# A minibinder for an anti-sigma factor antagonist

The target was an anti-sigma factor antagonist from Micromonosporaceae.

Target sequence: MQLLIRQTESGTQVRFTLEGEIDLATVGDVRDAVIATLARSRPRSVVLDLALVTFIDSTGIGELVACHKAATVSGAELVLESLSPFVRRQIWATGLLGLFGLPTDSPLGDPDGVR

Starting binder sequence: PFLWEYDNGFAVLVYIDEKGRTIELLLYDGRPVRLIAYEFDGKKLKIVEIYDANKNLLFREELN

All structures and effects on binding described here were inferred by computation, not observed in experiments.

## The first strand and the target's T59

Round 1 changed W to Y at position 4, in the binder's first strand, and predicted affinity increased greatly. The tryptophan had made no consistent contact, whereas the tyrosine lay against the target's L24 and T59. The binder's Y6 also gained packing against target residues T59 and E63, so the smaller ring may have helped the strand settle along that helix. Y4 was carried forward.

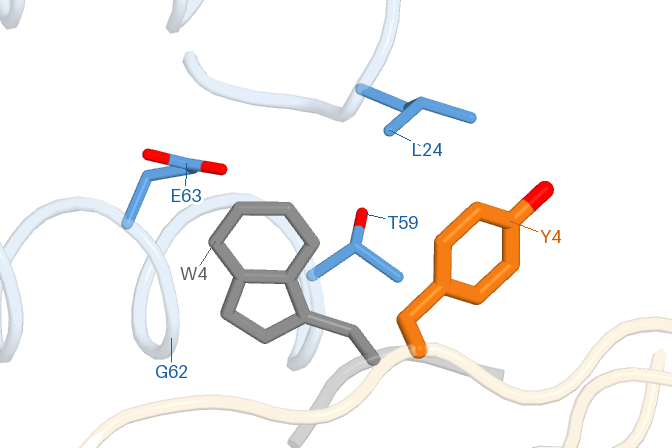
W to Y at position 4, with the old side chain in gray, the new one in orange, and target residues L24, T59, G62 and E63 in blue. The close-ups each come from a single predicted structure, whose polar contacts are dashed; only those that persist from model to model count as bonds in the text.

## Strands four to six

Round 2 combined I to M at position 50, in the fifth strand, with L to I at position 63, in the sixth. The variant scored far below the best design so far. I50 had rested on the target's R89, W92 and A93, while L63 had no regular partner. The mutant could not be placed reliably on the target, and neither mutation could be blamed alone.

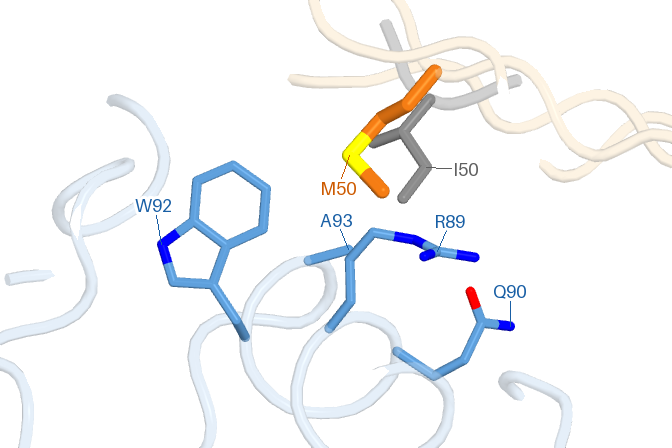
I to M at position 50, with target residues R89, Q90, W92 and A93.

Round 3 changed R to Q at position 31, in the fourth strand, and the predicted effect was about neutral. Neither side chain stayed in contact with the target, suggesting that this charge mattered little. The binder's R34 picked up a contact with the target's P111 without evident benefit, and R31 was retained.

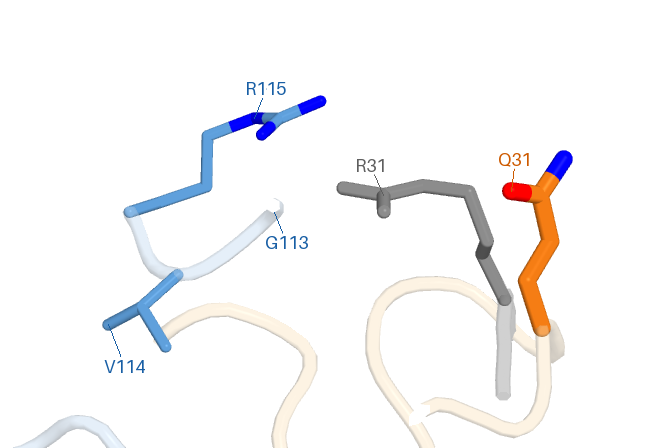
R to Q at position 31, with target residues G113, V114 and R115.

Round 4 paired Y to W at position 4 with I to V at position 50. By the model, this design was far less likely to bind. Valine, one carbon shorter, still reached the target's A93 but lost R89 and W92. That loss plausibly contributed, although the variant also undid the favorable mutation of round 1. This time tryptophan touched the target's L24 and T59 just as tyrosine did, so those contacts alone did not explain the preference for Y4.

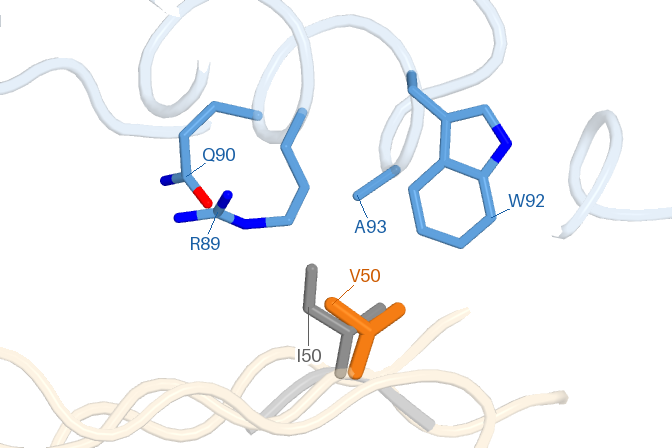
I to V at position 50, with target residues R89, Q90, W92 and A93.

## The patch around the target's T94 and L96

Round 5 introduced F to D at position 10 and L to I at position 26, in the second and third strands. The predicted effect was strongly negative. F10 had covered the target's G62, T94 and L96, and L26 had also leaned on T94. No dependable binding geometry emerged for the mutant. Burying a carboxylate in place of a phenyl ring would be costly, but its effect was not separated from that of the isoleucine.

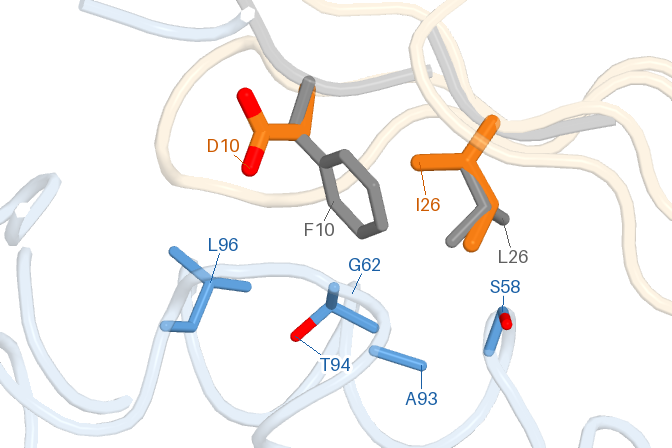
F to D at position 10 and L to I at position 26, overlaid on the earlier design's pose, with target residues S58, G62, A93, T94 and L96.

Round 6 changed F to I at position 10 alone, and predicted affinity decreased sharply. Isoleucine kept contact with the target's L96 but lost G62 and T94. Hydrophobic character was apparently insufficient, and the breadth of the ring probably allowed it to span the patch. F10 stayed.

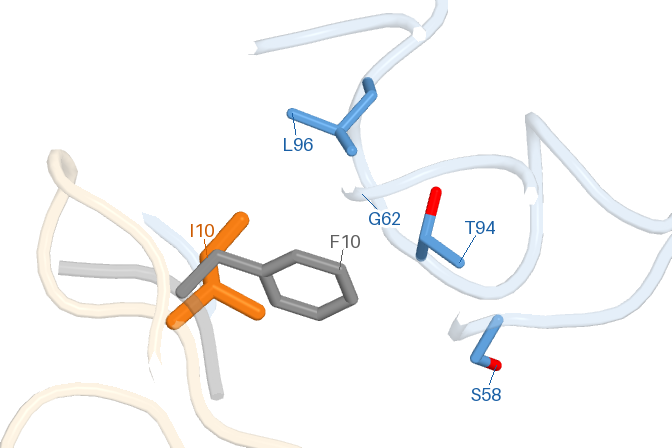
F to I at position 10, with target residues S58, G62, T94 and L96.

## Acidic side chains of the binder

Round 7 changed E to I at position 61, in the sixth strand, and the design scored far below the best so far. E61 had formed a salt bridge with the target's R89, which isoleucine could not supply. The mutant's placement was uncertain, but loss of that charge pair was a likely cause.

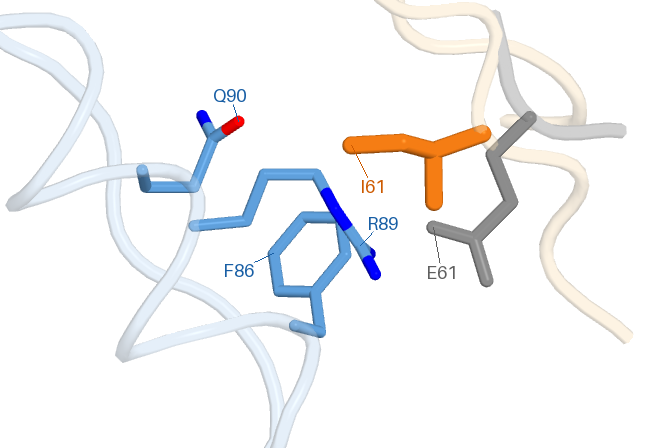
E to I at position 61, overlaid on the earlier design's pose, with target residues F86, R89 and Q90.

Round 8 altered the third strand with E to Q at position 24 and L to S at position 26. Binding became far less likely, by the model. E24 had nestled against the target's S58, hydrogen bonding to its backbone and side chain despite the nearby negative charge of target D57. The variant gave no trustworthy complex. Glutamine might have weakened those bonds, and serine might have left the target's T94 uncovered, but the two effects could not be told apart.

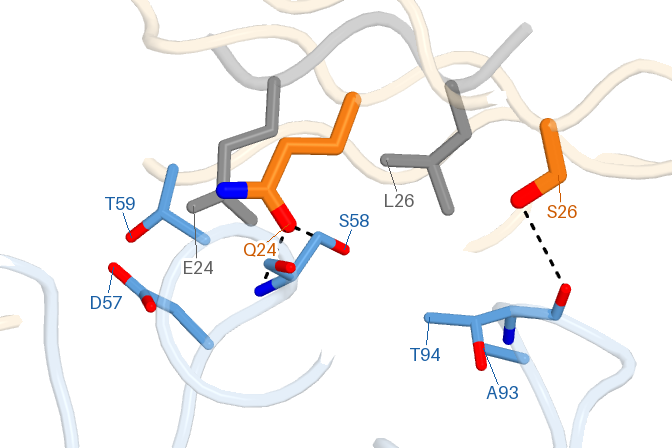
E to Q at position 24 and L to S at position 26, with target residues D57, S58, T59, A93 and T94.

Round 9 changed D to A at position 7, in the first strand, and the predicted effect was positive. Both residues sat against the target's K69. D7 had formed a salt bridge with that lysine in the starting design, but in the best design so far it made only a packing contact. The unchanged partner left the gain unexplained, though a nonpolar residue may have better suited the lysine's hydrocarbon stem. A7 was carried forward with Y4.

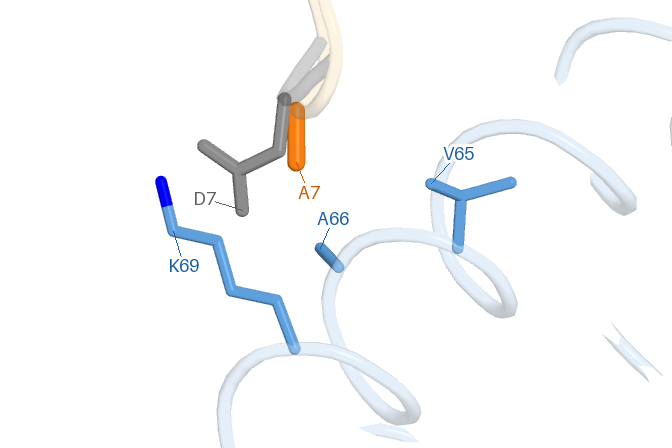
D to A at position 7, with target residues V65, A66 and K69.

## Along the target helix bearing R89 and A93

Round 10 changed I to A at position 36, in the fourth strand. Predicted affinity decreased greatly. I36 had only grazed the target's S58 and A93, yet the alanine variant had no well-defined position on the target. Such light contacts did not account for the loss. The isoleucine may have braced neighboring binder side chains or the strand itself, since beta-branched residues favor sheets.

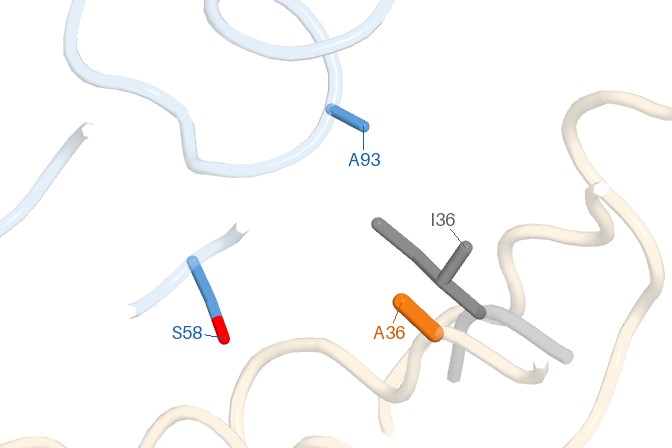
I to A at position 36, with target residues S58 and A93.

Round 11, R to V at position 34 in the same strand, had a strongly negative predicted effect. R34 had made just glancing contact with the target's A93 and D112, and the valine variant could not be positioned with confidence. The contacts offered no clear explanation, and R34 was kept.

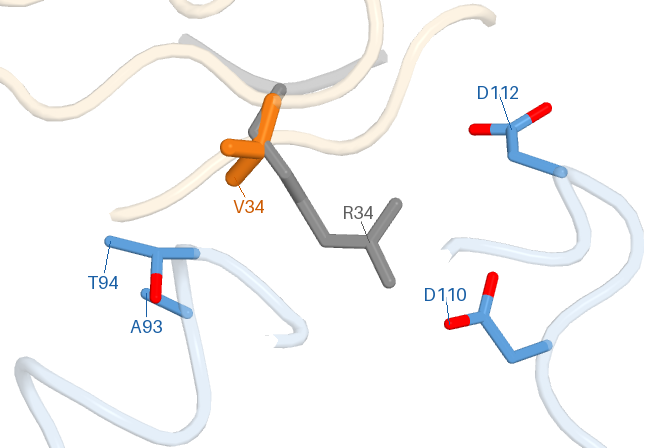
R to V at position 34, overlaid on the earlier design's pose, with target residues A93, T94, D110 and D112.

Round 12 changed I to E at position 50, leaving the design far less likely to bind, by the model. Isoleucine had fitted against the target's R89, W92 and A93, while glutamate yielded no reliable arrangement. Despite the arginine's charge, this site seemed to call for nonpolar packing. The methionine and valine variants were consistent with a further need for isoleucine's size and shape, although each had carried a second mutation.

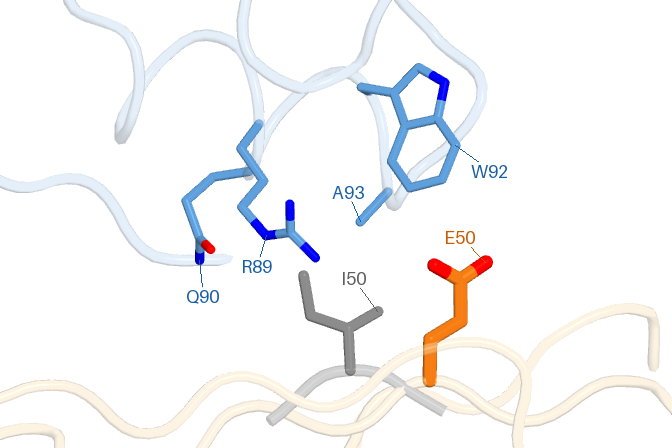
I to E at position 50, with target residues R89, Q90, W92 and A93.

Round 13 joined L to F at position 26 with L to Y at position 45, in the fifth strand. The pair scored far below the best design so far. L26 had touched the target's T94, and L45 its F55 and F86. How the mutant would sit remained unresolved. One or both rings may have crowded spaces that accommodated leucine.

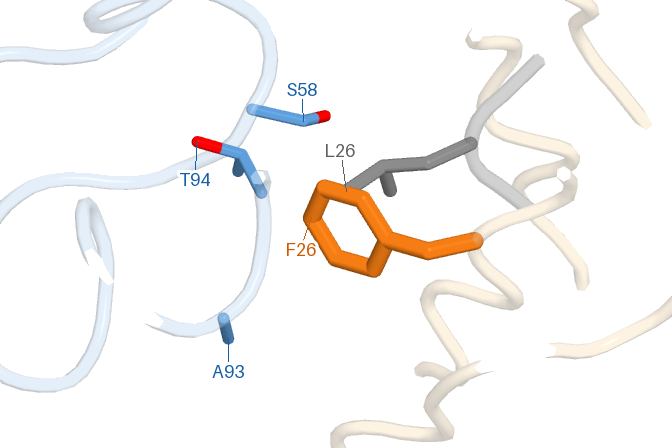
L to F at position 26, with target residues S58, A93 and T94.

Round 14 changed F to R at position 59, in the sixth strand, and brought a large decrease in predicted affinity. The phenylalanine had lain against the target's R89. The new arginine did too, but it placed one positive charge beside another. Repulsion probably replaced a favorable pairing of aromatic ring and arginine, and F59 was retained.

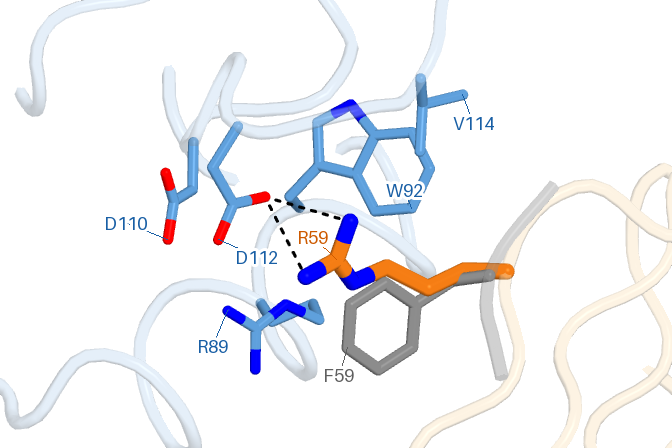
F to R at position 59, with target residues R89, W92, D110, D112 and V114.

## Around the target's D57, S58 and T59

Round 15 combined V to N at position 12, in the second strand, with E to Y at position 24. The predicted effect was large and negative. V12 had pressed against the target's S58 and T59, and E24 had hydrogen bonded to S58. With no credible structure for the new complex, lost nonpolar packing, lost hydrogen bonds and crowding by tyrosine all remained possible causes.

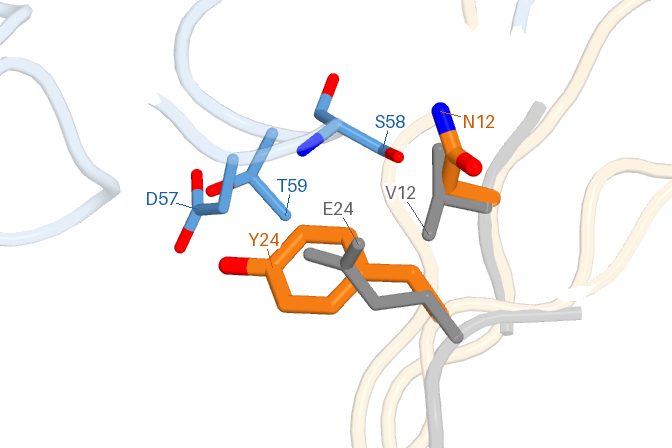
E to Y at position 24 and V to N at position 12, overlaid on the earlier design's pose, with target residues D57, S58 and T59.

Round 16 changed V to E at position 14, also in the second strand, and scored far below the best design so far. Valine had merely brushed the target's T59, whereas glutamate brought a negative charge close to its D57. Elsewhere, binder F40 gained contact with target F55, and binder N8 lost contact with target V65. Charge repulsion was the simplest interpretation.

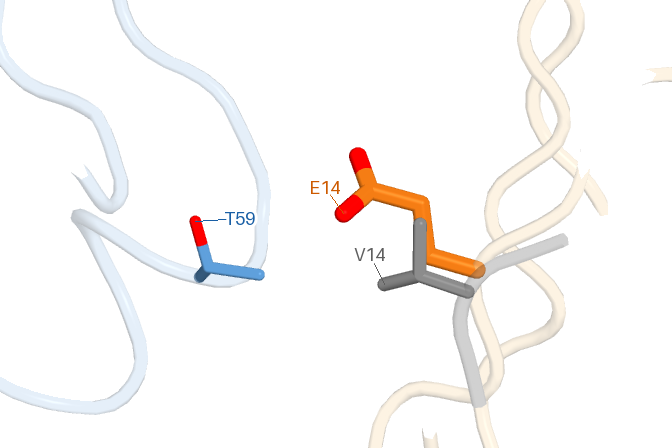
V to E at position 14, with target residue T59.

Round 17 tested E to L at position 24 alone. Predicted affinity decreased steeply, and the binder's orientation became uncertain. Leucine removed the like charge near the target's D57, but its side chain could not hydrogen bond to target S58. Those bonds apparently outweighed the repulsion, a reading that also fitted the double mutants carrying glutamine or tyrosine here. E24 stayed.

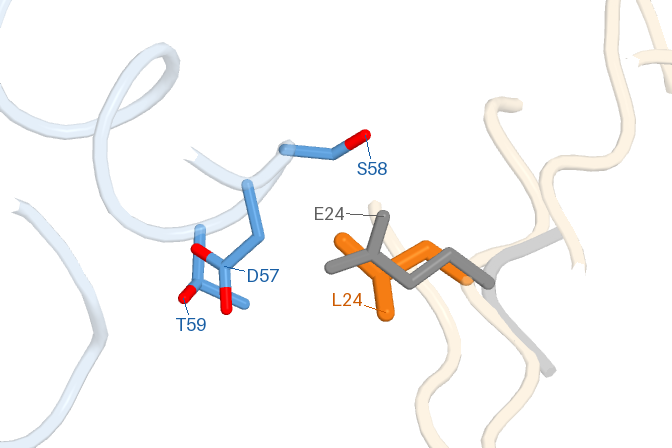
E to L at position 24, overlaid on the earlier design's pose, with target residues D57, S58 and T59.

## The first and sixth strands

Round 18 paired A to L at position 7 with L to Y at position 63. By the model, the variant was more likely to bind than the best design so far. L7 kept the contact with the target's K69 and extended to A66. L63 had only skimmed the target's F86, whereas Y63 packed against it and hydrogen bonded to target R89. The binder's N8 lost its contact with target V65. Either mutation or both could have supplied the gain, and both were kept.

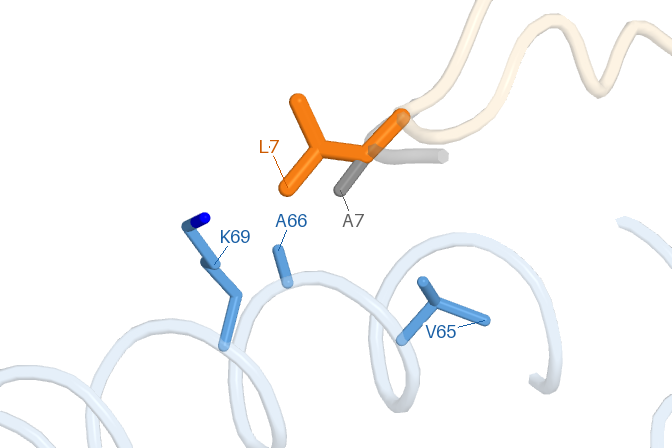
A to L at position 7, with target residues V65, A66 and K69.

## The interface as a whole

The design from round 18 ranked highest overall. It differed from the start by Y4, L7 and Y63, scored far above it, and had a confidently predicted interface.

Final binder sequence: PFLYEYLNGFAVLVYIDEKGRTIELLLYDGRPVRLIAYEFDGKKLKIVEIYDANKNLLFREEYN

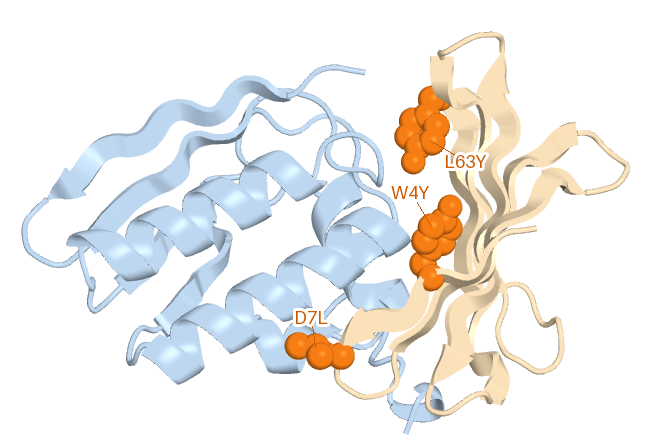
The whole final complex, with the target in pale blue, the binder in pale orange, and side chains that differ from the start as orange spheres.

The predictions favored a sheet presenting closely fitted nonpolar and aromatic side chains to the target's helices. The clearest preferences were tyrosine at binder position 4 beside target L24, phenylalanine at 10 across target G62, T94 and L96, and isoleucine at 50 against target R89, W92 and A93. A nonpolar residue was favored at position 7, beside target K69. The binder's V12, L26, L45 and Y63 added packing, although their replacements were tested only in pairs. Its I36 and R34 were also preferred to the alternatives tried, despite modest contacts.

Among polar interactions, the predictions favored glutamate at position 24 for hydrogen bonds to target S58, and glutamate at 61 for a salt bridge to target R89, with the binder's F59 lying against that same arginine. They disfavored new positive charge beside target R89, additional negative charge near target D57, smaller or charged residues at binder positions 10 and 50, and aromatic rings at 26 and 45 together.